# A nanobody against DNA mismatch repair protein MutT

Target, MutT: MPIPDFIVEIRRKIGTDPLWLPGVKAAVTRENQGTEVLLVQRADNGKWTLPAGILEPGEEPAVGCMREVLEETGIEARVTKLAGIATTDLMVYPNGDQAQYLDIIFALEYFSGTAHVADDENLAVQWSKVDDLPADCPPKHRRAIEWALDNSPAPKFVT

Starting nanobody, with residues numbered sequentially along each chain: EVQLVESGGGLVQPGGSLRLSCTASGMIDRILIMGWYRQAPGNQRELAATINSRGTTEYADSVKGRFTISRDKNTVYLQMNSLKPEDTAVYYCHLFALLSKRTFGIYWGQGTQVTVSS

All structures and binding effects here are computed estimates that experiments would have to confirm.

## The CDR loops and the target's acidic residues

The first design gave the nanobody proline in place of Ile33, which grazed target Glu146, and methionine in place of Arg54, which formed a salt bridge with target Asp132. It ranked lower than the starting design and, like every design that failed to improve, was set aside. No reliable complex was predicted. Methionine could not replace the charge pair, but proline may also have distorted CDR1.

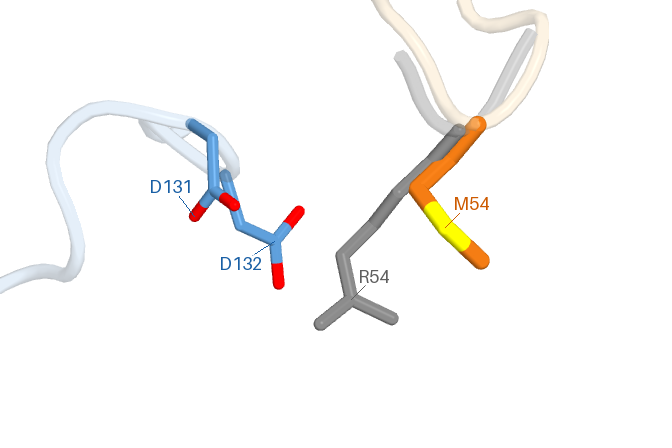
Methionine (orange) in place of Arg54 (gray), overlaid on the earlier pose near target Asp131 and Asp132 (blue). Throughout, dashed lines are the polar contacts of just the one model drawn; some don't hold up in repeat predictions, and the text doesn't count them.

Next came leucine in place of Ile106, a CDR3 residue that lay against target Glu146, Trp147 and Asp150 and hydrogen-bonded to Asp150 through its backbone. This was a poorer predicted binder, with no dependable pose. Since the two side chains are isomers, shape probably mattered: isoleucine branches nearer the backbone and favors an extended chain.

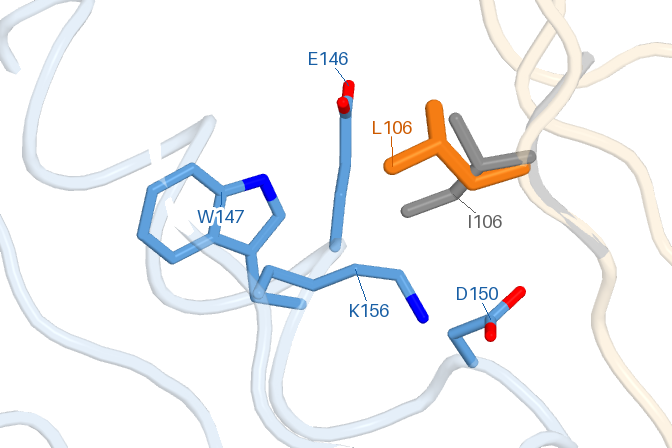
Leucine in place of Ile106, with target Glu146, Trp147 and Asp150.

Arginine in place of Phe96 was paired with serine in place of Thr103. The phenylalanine had rested on target Glu146 and Leu149, the threonine on Asn151. The pair ranked lower and left the binding position uncertain, and either change could have been responsible.

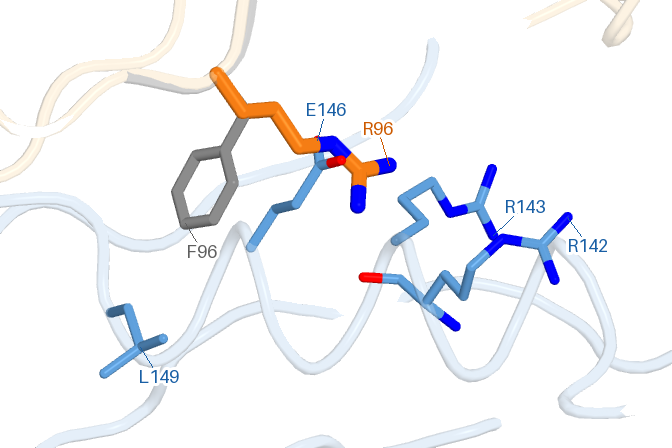
Arginine in place of Phe96, overlaid near target Glu146 and Leu149.

Arginine in place of Phe96 was then tested alone, replacing the same ring on the target helix. It too ranked lower, without a convincing complex. Although Glu146 offered an opposite charge, this spot seemed to prefer a flat, nonpolar cover.

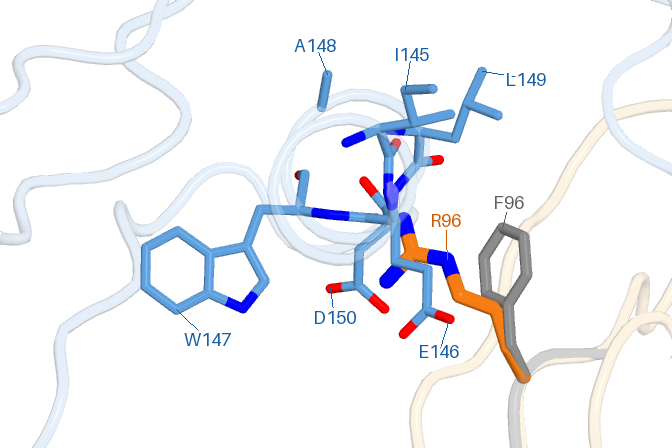
Arginine in place of Phe96, overlaid near target Glu146, Leu149 and Asp150.

In CDR2, a design put tyrosine in place of Ser53, which hydrogen-bonded to the backbone of target Asp131. The result was a poorer predicted binder whose placement was unclear. Serine works at short range, and a bulky ring may not have fitted so close to the target loop.

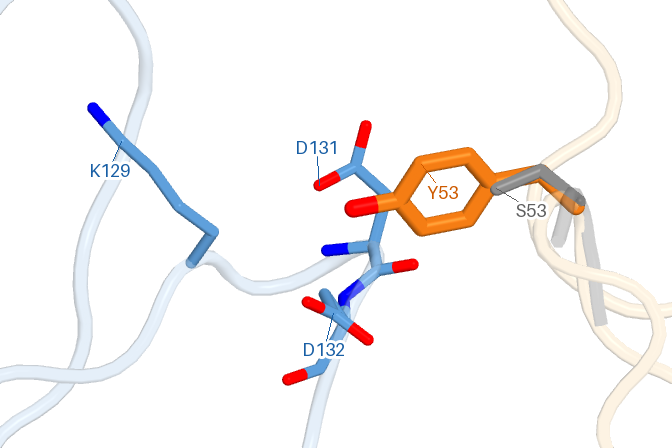
Tyrosine in place of Ser53, overlaid near target Lys129, Asp131 and Asp132.

Aspartate in place of Arg54 and isoleucine in place of Phe96 altered the contacts with target Asp132 and with Glu146 and Leu149, respectively. This design ranked lower, again lacking a trustworthy pose. Charge repulsion and the missing ring were both plausible causes.

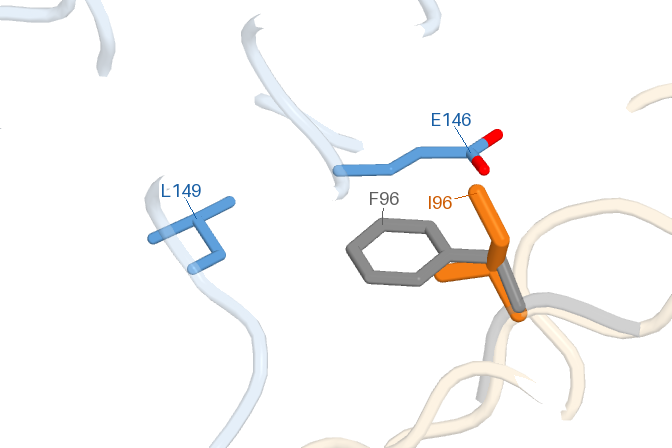
Isoleucine in place of Phe96, overlaid near target Glu146 and Leu149.

Another design combined tyrosine in place of Leu32, which touched target Asp131, with methionine in place of Phe104. That phenylalanine nestled against target Thr35, Val130 and Leu149, while its backbone bonded to the backbone of Asn151. Predicted binding was poorer, and no clear complex emerged. Tyrosine may have crowded its site, or flexible methionine may have filled the ring's space badly.

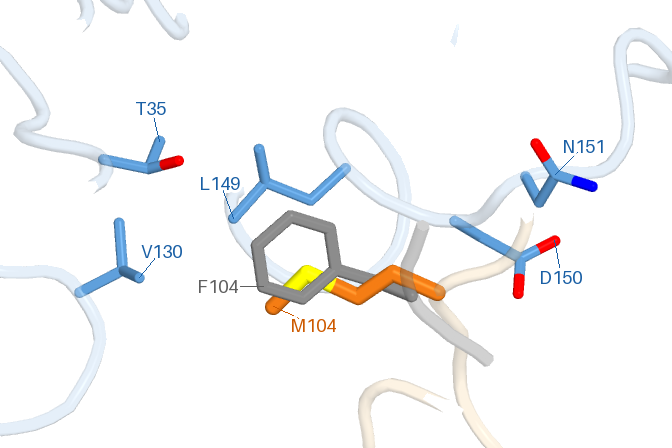
Methionine in place of Phe104, overlaid near target Thr35, Val130 and Leu149.

Isoleucine in place of Leu32, beside target Asp131, came with lysine in place of Arg102, which was salt-bridged to target Glu31. The design ranked higher and became the running best. Ile32 still touched Asp131, while Lys102 had no consistent partner. The contacts did not explain the gain, but the Glu31 bridge appeared dispensable.

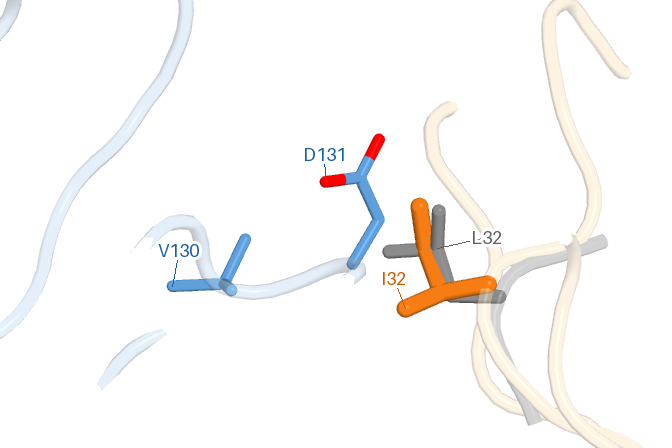
Isoleucine in place of Leu32, with target Val130 and Asp131.

## The target helix around Glu146

Onto this running best went aspartate in place of Ile33, which brushed target Arg142 and Glu146, and arginine in place of Ile106, which sat on Glu146, Trp147 and Asp150. The design ranked far lower and had no credible pose. Given the earlier leucine result, losing Ile106 was a reasonable suspect, though the changes were not separated.

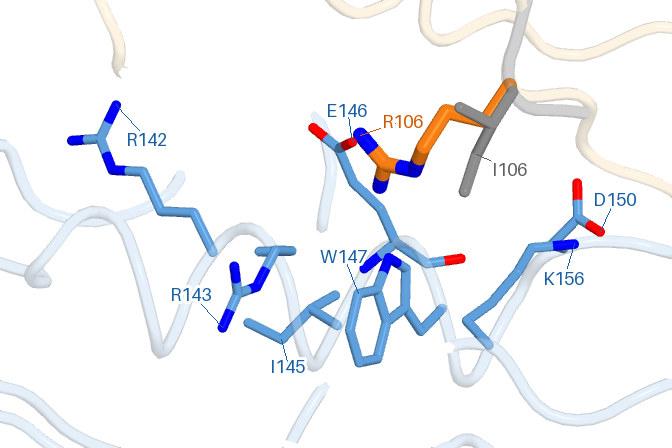
Arginine in place of Ile106, overlaid near target Glu146, Trp147 and Asp150.

Glycine in place of Ile33 and leucine in place of Phe96 followed, replacing the light touch on target Arg142 and Glu146 and the ring over Glu146 and Leu149. This was a much poorer predicted binder, with an unresolved position on the target. Glycine may have loosened CDR1, and leucine offered less flat surface than phenylalanine.

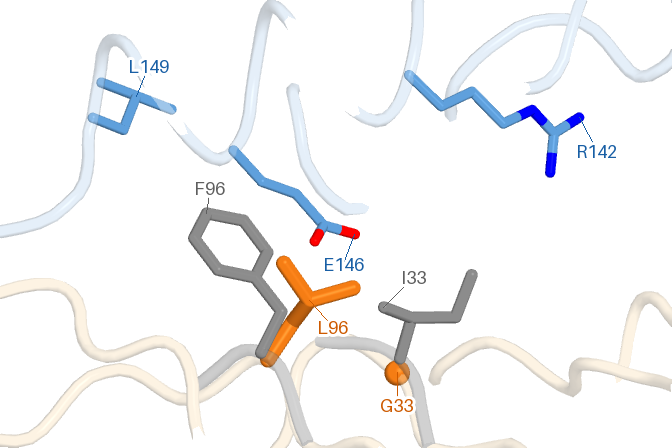
Leucine in place of Phe96 and glycine in place of Ile33, overlaid near target Arg142, Glu146 and Leu149.

Leucine in place of Gly105 added a side chain where CDR3 only skimmed target Asp150. A better predicted binder resulted and took over as the running best. Leu105 lay against target Asn151 and Ser152, and framework Gln44 now reached target Val158. The leucine probably covered unused surface, and replacing glycine may also have steadied the loop.

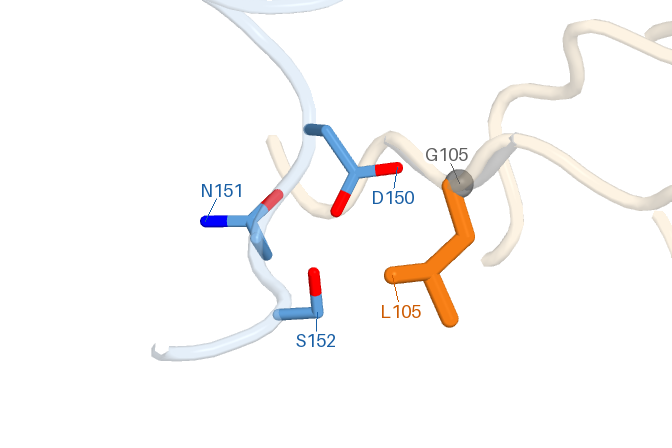
Leucine in place of Gly105, with target Asp150, Asn151 and Ser152.

Tyrosine in place of Phe96 added just a hydroxyl to the ring on target Glu146 and Leu149. The design ranked far lower, with no reliable arrangement of the two proteins. The site likely lacked either room or a hydrogen-bond partner for that polar group.

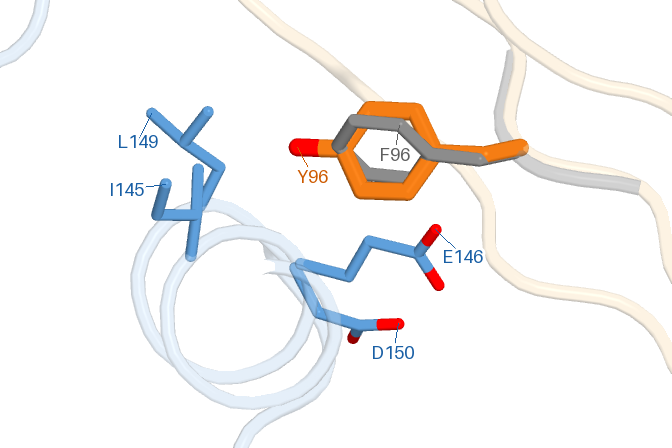
Tyrosine in place of Phe96, overlaid near target Glu146 and Leu149.

## CDR3 and the target's Asn151 loop

The following design put asparagine in place of Thr103, which leaned on target Asn151. It ranked higher, making it the running best. Asn103 hydrogen-bonded to Asn151, although Gln44 lost touch with target Val158. Amides can both donate and accept hydrogen bonds, which probably made the two asparagines good partners.

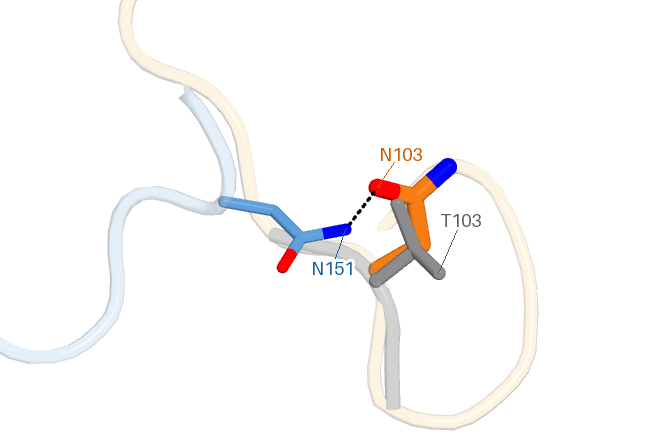
Asparagine in place of Thr103, with target Asn151.

Arginine in place of Asn103 then altered that hydrogen-bonding partner of target Asn151. It proved a poorer predicted binder. Arg103 merely rested on Asn151, and a backbone hydrogen bond gained between Phe104 and Asn151 apparently did not compensate. The short amide seemed better matched to the distance.

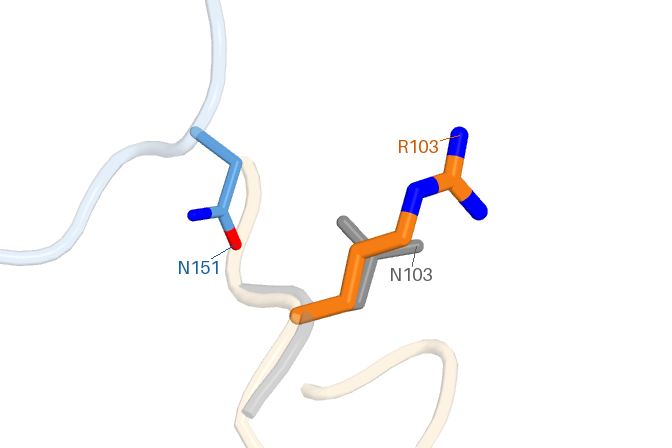
Arginine in place of Asn103, with target Asn151.

## Charged and aromatic contacts across the interface

Two basic residues were exchanged: lysine in place of Arg54, which bridged to target Asp132, and arginine in place of Lys102, which by now touched target Glu31. The design ranked about level with the running best and was not kept. Lys54 preserved its salt bridge and Arg102 regained one. Either basic residue seemed acceptable at both sites, unless opposing effects cancelled.

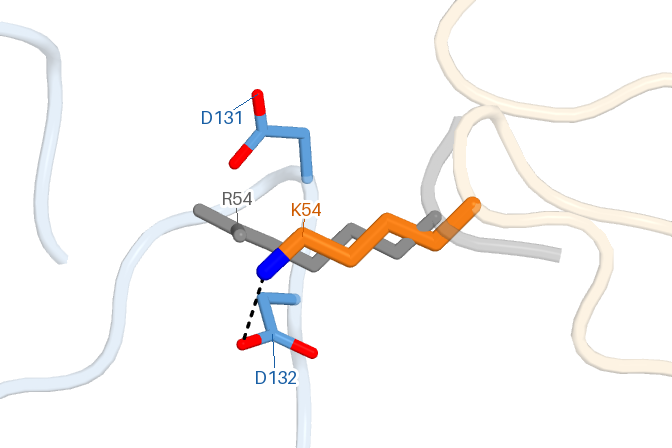
Lysine in place of Arg54, with target Asp131 and Asp132.

Aspartate in place of Ile33, still only grazing target Arg142 and Glu146, was next joined by tyrosine in place of Glu58. That glutamate had started out salt-bridged to Arg142 but no longer held a stable contact. This design ranked higher and became the running best. Tyr58 settled onto target Pro139, while Asp33 sat near the like-charged Glu146. Aromatic rings stack well on proline, so the tyrosine may have outweighed some repulsion, but neither change was tested alone.

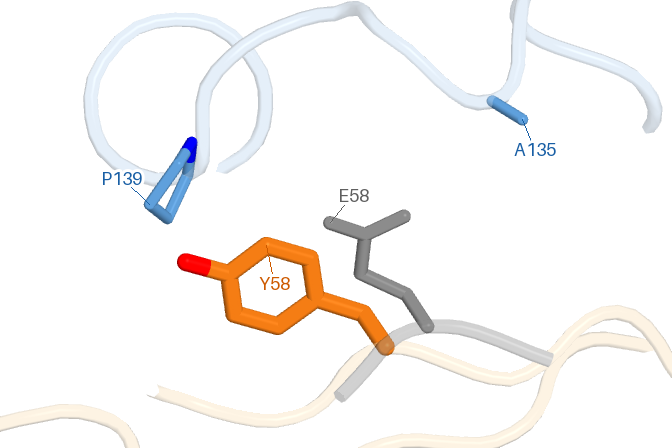
Tyrosine in place of Glu58, with target Ala135 and Pro139.

Tryptophan in place of Phe104 enlarged the ring set against target Thr35, Val130 and Leu149. It made a far poorer predicted binder. Trp104 retained those contacts and the backbone bond to Asn151, but neighboring Leu105 lost its contact with Asn151. The larger ring may have displaced the loop, although that one loss hardly explained so large a drop.

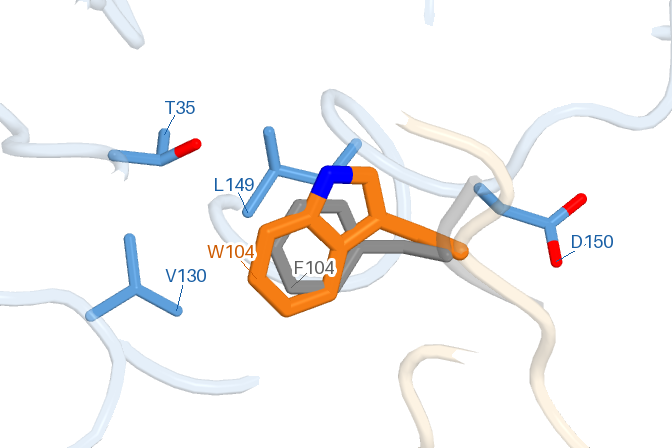
Tryptophan in place of Phe104, with target Thr35, Val130 and Leu149.

## The whole interface

The best design overall carried Ile32, Asp33, Tyr58, Lys102, Asn103 and Leu105. It ranked far higher than the start and had a confidently predicted interface, in which framework Gln39, Gln44 and Leu47 also met target Thr159, Val158 and Pro139, respectively.

Final sequence: EVQLVESGGGLVQPGGSLRLSCTASGMIDRIIDMGWYRQAPGNQRELAATINSRGTTYYADSVKGRFTISRDKNTVYLQMNSLKPEDTAVYYCHLFALLSKKNFLIYWGQGTQVTVSS

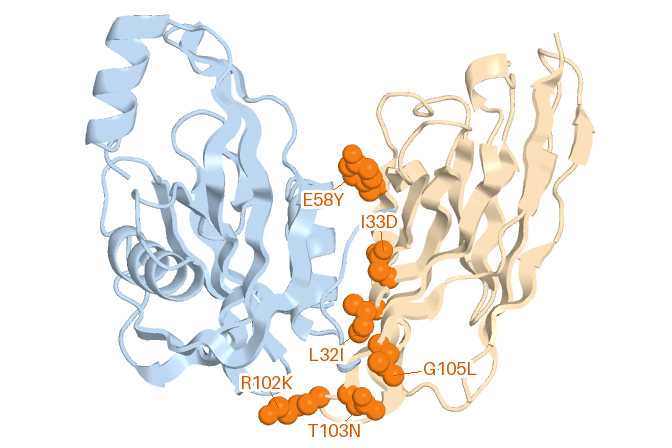
The final complex, with the target pale blue, the nanobody pale orange and the changed side chains as orange spheres.

The predictions favored a closely fitted, nonpolar CDR3 core: phenylalanine at binder position 96 over target Glu146 and Leu149, phenylalanine at 104 against Thr35, Val130 and Leu149, and isoleucine at 106 beside Trp147. Along the target's Asn151 loop, they favored a short amide at 103 and leucine at 105. The acidic Asp131 and Asp132 appeared to suit positive charge from binder positions 30 and 54, with a small hydrogen-bonding serine at 53. An aromatic at 58 over target Pro139 looked useful, though that evidence came from a paired change, and a salt bridge to target Glu31 seemed optional.

The predictions argued against bulk at 53, arginine at 96 or 103, and even close substitutes in the core: tyrosine at 96, tryptophan at 104 or leucine at 106.